Biochemist: The target is a Listeria glycosyltransferase family 2 protein, possibly just one domain: MLYEIVKSAEIAEPKVSVVIPVYNVISYIDETIESLLNQTLKEVEIVLVDDGSSDGSLERIIELATEHQNICVVKEPNAGPGTARNNGLDVARGKYISFVDSDDVLPEKALEIMYHAAESEQVGVVTGISVSFNSSRSWFIGGHFKKGVFKKRS

The starting minibinder is: QIKRKVKVFFLLKREDFLSKIKTAEDKRKIYNEKLEEIAELLRKKGFEVEIEEDGGFYSVFIIL

Predicted starting complex, target first:
């Protein structure tokens, strides 16, 4: 087996599993995970896949997992973010899967809005977080697709 | 020129996605094919769309 489950999530039927590759992101990971813990959708499984971090990231996500029952921690030898995403997919149990990077921050209603849109038979649900603006994190520019139409939130 | 872009986040139904996967390479291929479909839909609706790749997985951006 190319990976080890360090801690399983104690959530019976997650609606969404968020898969996050973790590699030397001690400076970012707390904010990202906090944004997921603060989601209005509560049935969220957070799958953190450590890709051989050496900066304290693994120890930190294990600590967070002891504090929060919906966090799953997986570790693997360093093999890159693609392998980490694949291994996260293997353990994810949610009805829906979302990939989030370890430096992304989601608005507190993002997963709830996307989940309800997906359940109402929409194809392609989008809530945008602009990632680049003068080399810093961008503010939220919200929207979702409903039946293939992008609608900007005001 | 500085362009603003918005990262597109997706929910993909796990059952439909994973039921077709036989290998790790199949996972990436199936995921990326779905994102290409969504990117094309966005382009047909008039959005300027860029695709980036990281570790063999696509990310989709809308250019503002």
């Amino acid at each position: 087996m190319l990976y080890e489950i360090v801690k399983s999530a104690e959530i019976a039927e997650p609606k969404v599993s968020v898969v996050i590759p973790v590699y030397n992101v001690i400076s970012y990971i707390d904010e990202t995970i906090e944004s997921l813990l603060n989601q209005t959708l509560k049935e969220v499984e957070i799958v953190l896949v450590d890709d051989g971090s050496s900066d304290g990231s693994l120890e930190r996500i294990i600590e967070l997992a002891t504090e929060h029952q919906n966090i799953c921690v997986v570790k693997e030898p360093n093999a890159g973010p693609g392998t980490a995403r694949n291994n996260g997919l293997d353990v994810a149990r949610g009805k829906y899967i979302s990939f989030v990077d370890s430096d992304d921050v989601l608005p507190e209603k993002a997963l709830e809005i996307m989940y309800h849109a997906a359940e109402s038979e929409q194809v392609g649900v989008v809530t945008g977080i602009s990632v680049s603006f003068n080399s810093s994190r961008s503010w939220f520019i919200g929207g979702h697709f409903k039946k293939g139409v992008f609608k900007k939130r005001s | 020129q500085i362009k603003r872009k918005v990262k597109v986040f997706f929910l993909l139904k796990r059952e439909d996605f994973l039921s077709k996967i036989k290998t790790a390479e199949d996972k990436r291929k199936i995921y990326n094919e779905k994102l290409e479909e969504i990117a094309e839909l966005l382009r047909k609706k008039g959005f300027e769309v860029e695709i980036e790749e990281d570790g063999g997985f696509y990310s989709v951006f809308i250019i503002l």

How does it sit?

Structural biologist: These structures and binding outcomes are all computed, not measured. The binder's second strand pairs with target Ile97, setting binder Phe9 and Leu11 against hydrophobic side chains. Binder Lys7, Lys27 and Asp54 form salt bridges. Changes always refer to the binder, and residues numbered above 64 are the target's.

Biochemist: What happens to affinity with Lys45Arg, Asp54Asn, Gly55Ala and Ile62Gln?

Structural biologist: Predicted affinity falls sharply, leaving no reliable pose. Asn54 lacks the charge that pairs Asp54, in the third strand, with Arg85, and Gln62 puts a polar group where isoleucine meets Phe150. Either could matter. The starting design remains the template, which only an improvement replaces.

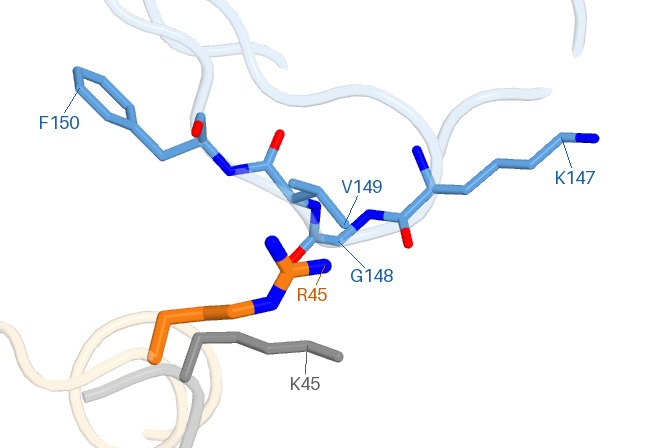
Lys45Arg overlaid on the template's pose near target Lys147 and Gly148, with the old side chain gray, the new orange and the target blue. Only one of the repeated predictions is pictured each time, with dashes for its possible hydrogen bonds; the discussion ignores those that don't recur across predictions.

Biochemist: Do Lys7Arg, Leu12Glu and Leu42Tyr strengthen, weaken or preserve binding?

Structural biologist: They weaken it greatly, by this estimate. Arg7 keeps the first strand's salt bridges to Asp101 and Asp104, Glu12 still pairs with Ile97, and Tyr42 adds a hydrogen bond to Thr127. But the binder shifts, losing hydrogen bonds from Arg14 and Lys27, which may outweigh that gain.

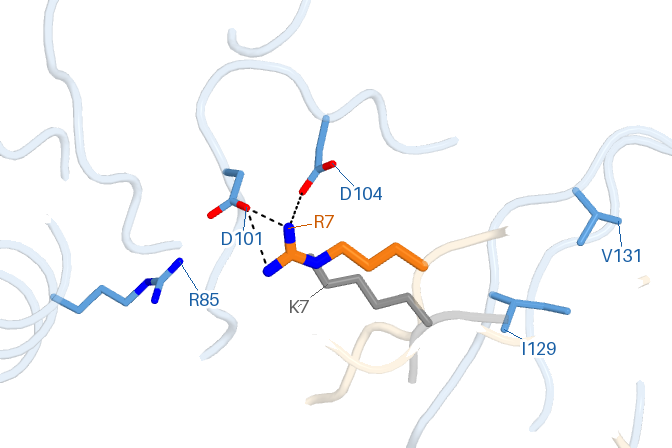
Lys7Arg near target Asp101 and Asp104.

Biochemist: Is the mutant with Lys5Glu, Phe9Tyr, Tyr31Asp and Leu64Val a weaker or stronger partner?

Structural biologist: Much weaker, the prediction suggests, with no convincing placement. Tyr9 adds a hydroxyl to a largely hydrophobic site, and Asp31 replaces a ring lying against Phe99 with a charge. Their effects cannot be separated here.

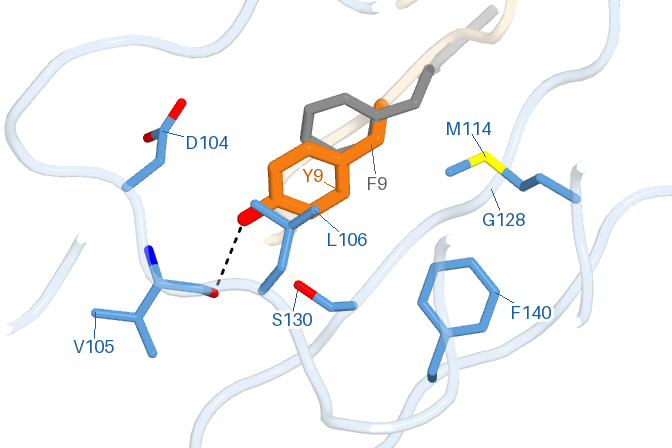
Phe9Tyr near target Asp104, Leu106 and Met114.

Biochemist: How do Phe10Ser, Arg28Gln and Leu41Phe affect recognition?

Structural biologist: Predicted recognition looks essentially the same. Position 10 bonds to Ser98 through its backbone, which serine does equally well. In the second helix, Gln28 only grazes Asn86, while Phe41 trades Gly148 for His144 and Phe145.

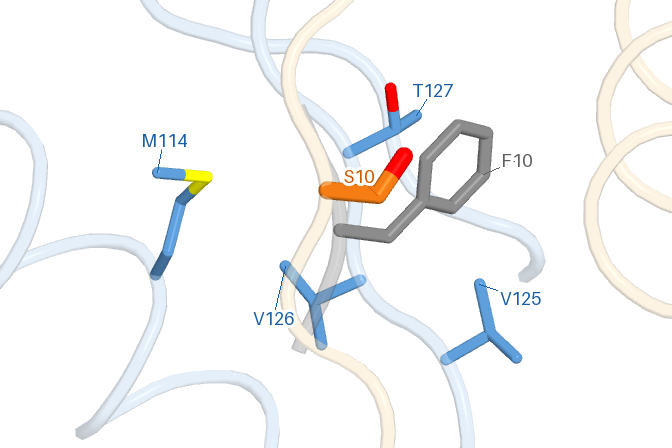
Phe10Ser near target Val126 and Thr127.

Biochemist: What does affinity do with Arg4Trp, Lys7Asn and Phe47Val?

Structural biologist: It drops steeply in the prediction, and the pose becomes uncertain. Neutral Asn7 cannot form salt bridges with Asp101 and Asp104. The loop changes may also disturb the packing of Arg4 on Phe133 and Phe47 on Phe150.

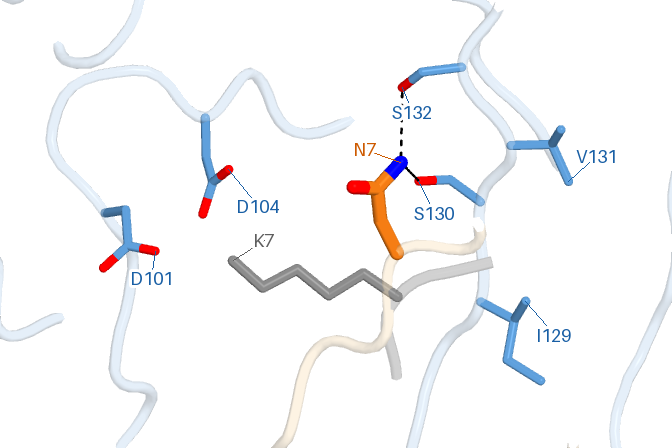
Lys7Asn near target Asp101 and Asp104.

Biochemist: What is your estimate for Phe9Tyr, Lys27Arg and Arg28Glu?

Structural biologist: They preserve binding, by this estimate. Tyr9 keeps most of its packing and hydrogen-bonds to Asp104, so that change alone seems unlikely to explain the earlier collapse. On the second helix, Arg27 retains the Asp90 salt bridge and Glu28 bonds to Asn86.

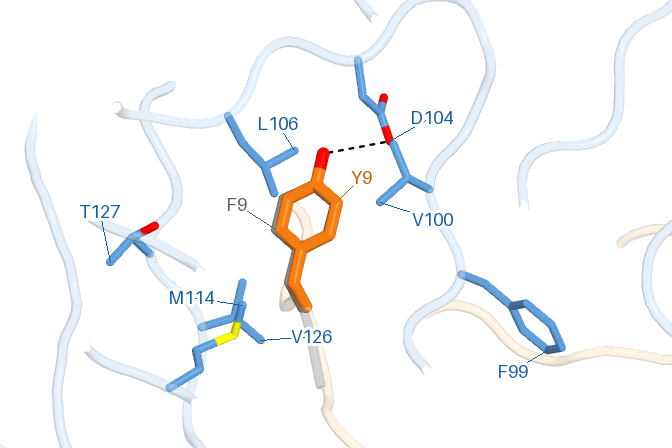
Phe9Tyr near target Val100, Asp104 and Leu106.

Biochemist: Do Leu11Tyr, Arg28Phe and Phe47Tyr make a weaker or stronger partner?

Structural biologist: Weaker, it appears from the model. Tyr11 keeps leucine's hydrophobic neighbours and reaches the Leu111 backbone, while Phe28 rests on Gly82 and Asn86. However, Tyr47 nearly leaves Phe150, and Asp54 loses its salt bridge to Arg85, perhaps the greater cost.

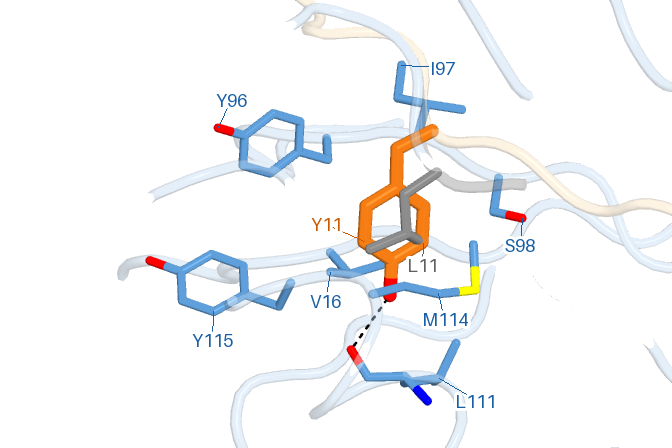
Leu11Tyr near target Val16, Tyr96 and Leu111.

Biochemist: Help me understand the effect of Leu12Tyr, Leu18Lys and Ala24Thr on recognition.

Structural biologist: It is predicted to stay about the same, despite a shifted pose. Position 12 pairs with Ile97 through its backbone, which tyrosine preserves. Lys18, in the first helix, makes no lasting contact, and Thr24 settles against Asn86.

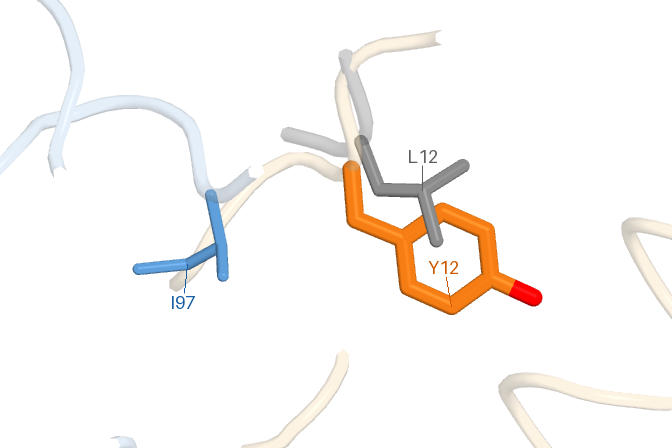
Leu12Tyr beside target Ile97.

Biochemist: What happens to affinity when Val6Leu, Val8Lys, Leu11Tyr and Asp54Trp are introduced?

Structural biologist: Computed affinity plunges, and no dependable pose emerges. Bulky, neutral Trp54 cannot replace the charge pairing with Arg85, and Lys8 brings a charge near Val126. Tyr11 docks in an earlier mutant, so it is probably not solely responsible.

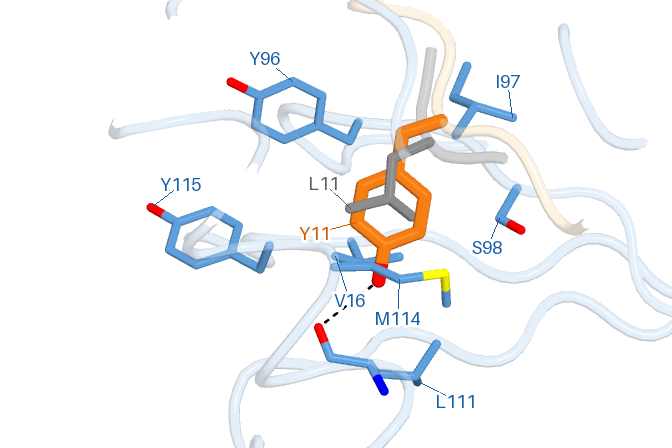
Leu11Tyr near target Tyr96, Met114 and Tyr115.

Biochemist: Would Arg4Ile, Lys7Gln, Lys13Phe and Asp54Gln strengthen, weaken or preserve binding?

Structural biologist: Weaken it considerably, by this prediction. Ile4 still meets Phe133, and Phe13 adds packing on Lys95 and Gly124. But the pose shifts, Gln7 swaps its salt bridges for hydrogen bonds, and Gln54 lets go of Arg85. Extra packing apparently cannot compensate for those charges.

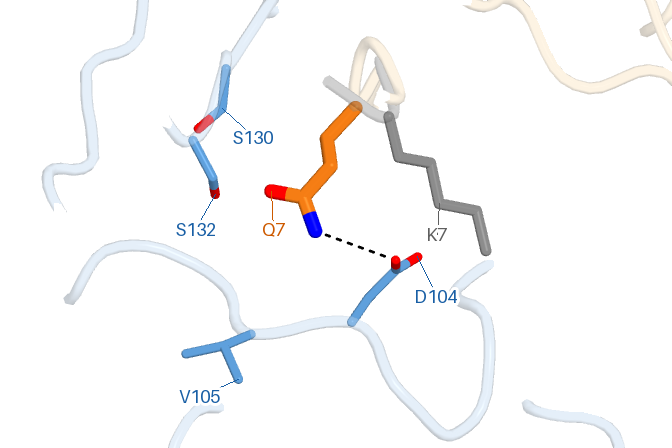
Lys7Gln near target Asp104 and Ser130, with the template overlaid on the mutant's pose.

Biochemist: Is the Lys13Pro, Arg28Gln and Tyr31Asn mutant a weaker or stronger partner?

Structural biologist: Stronger, the model suggests, so it becomes the template. Pro13 still touches Tyr96, Asn31 still touches Phe99, and Gln28 remains marginal. Nearby, Lys7 gains backbone pairing with Gly128, and Leu11 reaches Ser98. Proline may stiffen the end of the second strand, though its contribution is not isolated.

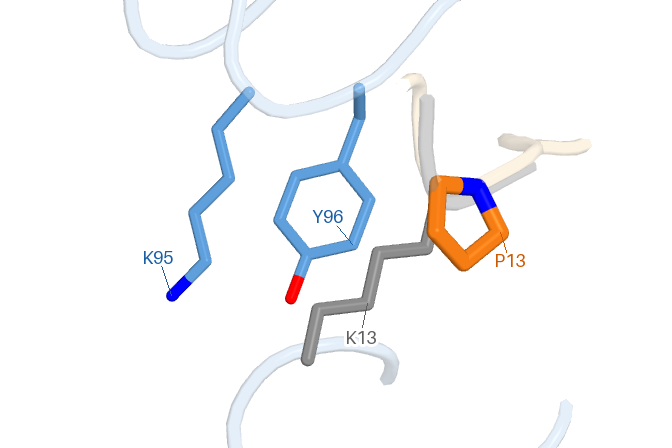
Lys13Pro beside target Lys95 and Tyr96.

Biochemist: How is recognition affected by Phe9Gln, Leu11Arg, Lys27Arg and Leu42Phe?

Structural biologist: Predicted recognition suffers badly, with no trustworthy pose. Gln9 and Arg11 put polar and charged groups where the template packs against Leu106, Met114 and target Val16. Burying them is the likely penalty, especially as Arg27 is tolerated in an earlier mutant.

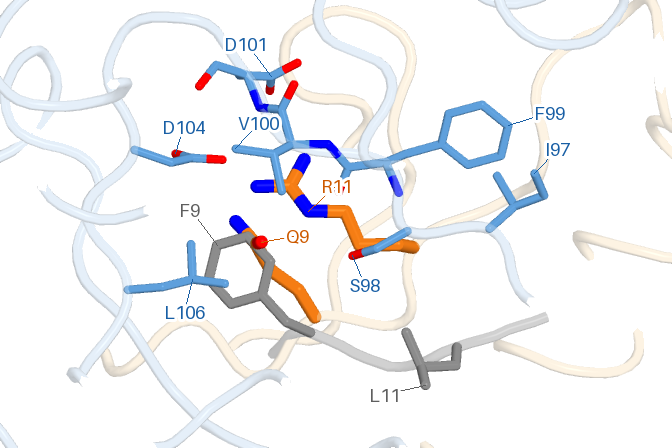
Phe9Gln and Leu11Arg overlaid on the template's pose near target Ser98, Val100 and Leu106.

Biochemist: Where does affinity go with Arg14Glu, Asp54Glu and Leu64Ile?

Structural biologist: Far down, as modelled, and the placement is unresolved. Arg14, in the first helix, hydrogen-bonds to the backbone of Arg93 and Gly94, and glutamate's side chain cannot donate such bonds. Glu54 keeps its charge, but its extra length might fit Arg85 poorly.

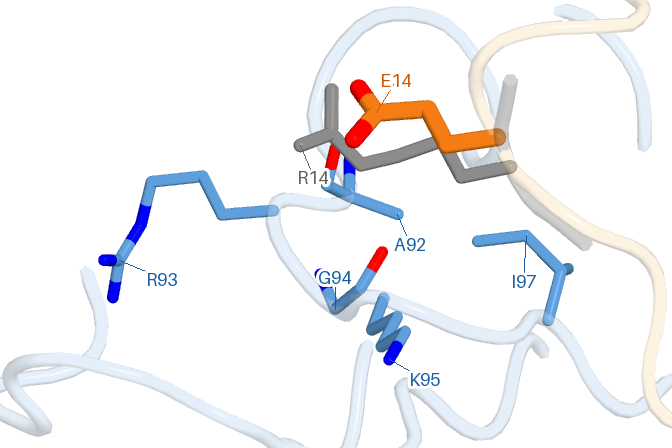
Arg14Glu near target Arg93 and Gly94.

Biochemist: What is your best estimate for Leu12Phe, Lys27Tyr and Asn31Met?

Structural biologist: Binding is predicted to weaken greatly. Phe12 keeps the Ile97 pairing and Met31 stays on Phe99. Tyr27, however, abandons the Asp90 salt bridge to lie against Arg85 and Phe99, and the binder shifts. The missing positive charge is a plausible cause.

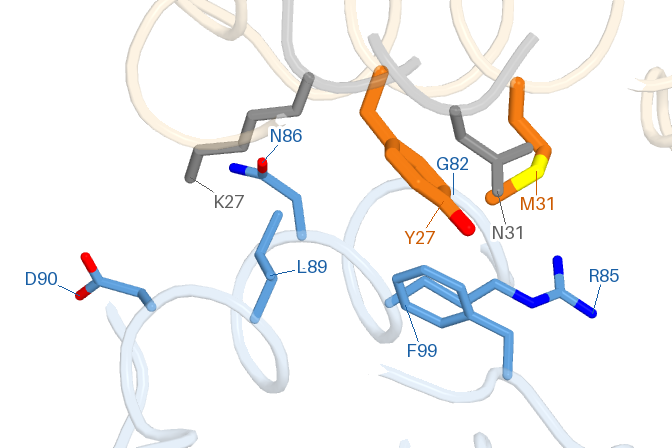
Lys27Tyr and Asn31Met near target Arg85, Asp90 and Phe99.

Biochemist: Do Ile21Asp, Ile30Val, Lys34Ala and Leu41Phe give a weaker or stronger partner?

Structural biologist: A stronger one in the prediction, and this is now the template. The contacts do not explain it. Neither Asp21, in a loop, nor the changed second-helix residues touch the target consistently, and position 41 loses Phe145 as the pose shifts.

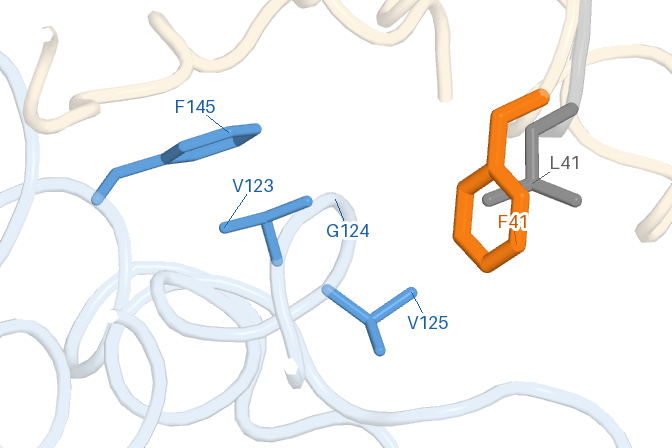
Leu41Phe near target Val123 and Phe145.

Biochemist: What do Phe10Ser, Asp16Ala and Leu35Gln do to recognition?

Structural biologist: Predicted recognition improves, making this the template. Ser10 keeps its Ser98 bond and meets Thr127, Ala16 brushes Phe150, and Gln35 makes no lasting contact. As the binder shifts, Phe9 and Leu11 gain backbone bonds to Thr127 and Val126. Serine may let the strand sit closer, but an earlier mutant carrying it shows no gain, so context probably matters.

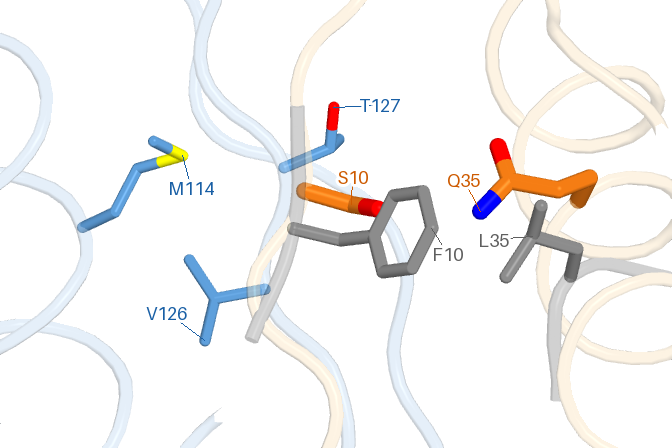
Phe10Ser and Leu35Gln with target Val126 and Thr127.

Biochemist: What happens to affinity with Val8Leu, Phe9Leu, Leu12Ile and Phe57Met?

Structural biologist: Predicted affinity falls, so the template stands. Leu8 loosens from Ile129, and Ile12 loses Val125. Leu9 reaches Met114 and Ile129 but gives up Val100, Asp104 and backbone bonds. In the fourth strand, Met57 loses Gly82 and Asn86. Aromatic rings may fill those two sites better.

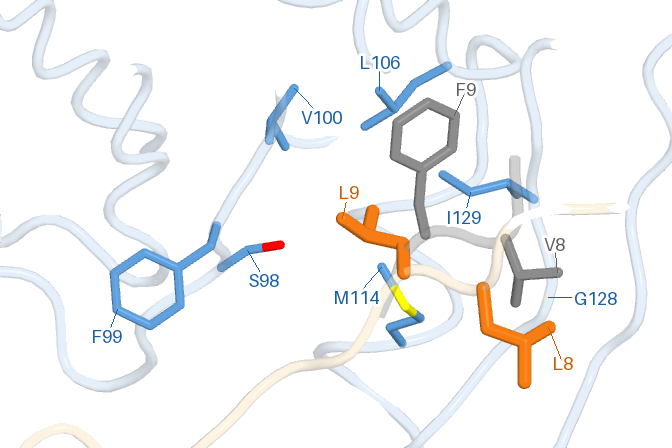
Phe9Leu and Val8Leu near target Val100, Leu106 and Ile129.

Biochemist: Which design comes out best overall?

Structural biologist: The one carrying Phe10Ser, Lys13Pro, Asp16Ala, Ile21Asp, Arg28Gln, Ile30Val, Tyr31Asn, Lys34Ala, Leu35Gln and Leu41Phe. It is predicted to bind far better than the start, with a confidently modelled interface: QIKRKVKVFSLLPREAFLSKDKTAEDKQKVNNEAQEEIAEFLRKKGFEVEIEEDGGFYSVFIIL

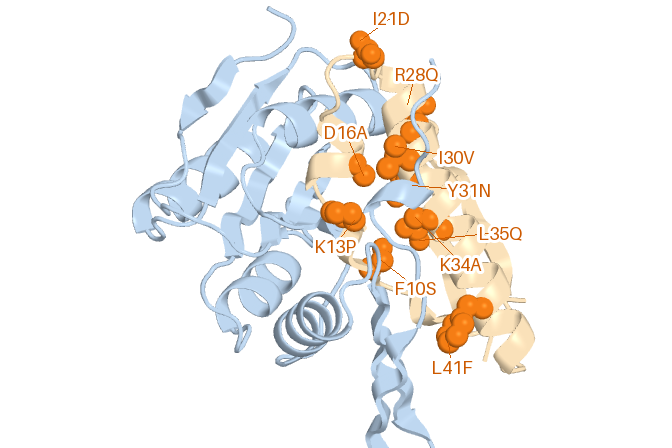
The final complex, with the target pale blue, the binder pale orange and side chains differing from the start as orange spheres.

Biochemist: So what does this target want from a binder?

Structural biologist: The predictions favor a strand whose backbone bonds to Ile97, Ser98 and Val126 through Gly128. It carries an aromatic at position 9 against Val100 and Leu106, and leucine at 11 against Tyr96 and Met114. Serine at 10 and proline at 13 suit it, and Phe57 covers Arg85 and Phe99.

Around that core, they favor Lys7 facing Asp101 and Asp104, Arg14 bonding to the Arg93 and Gly94 backbone, a positive residue at 27 for Asp90, and Asp54 for Arg85. Every mutant altering position 54 fares much worse, although these preferences all rest on grouped changes. The predictions argue against removing those charges, burying strongly polar side chains at 9 and 11, or adding packing at the expense of a salt bridge.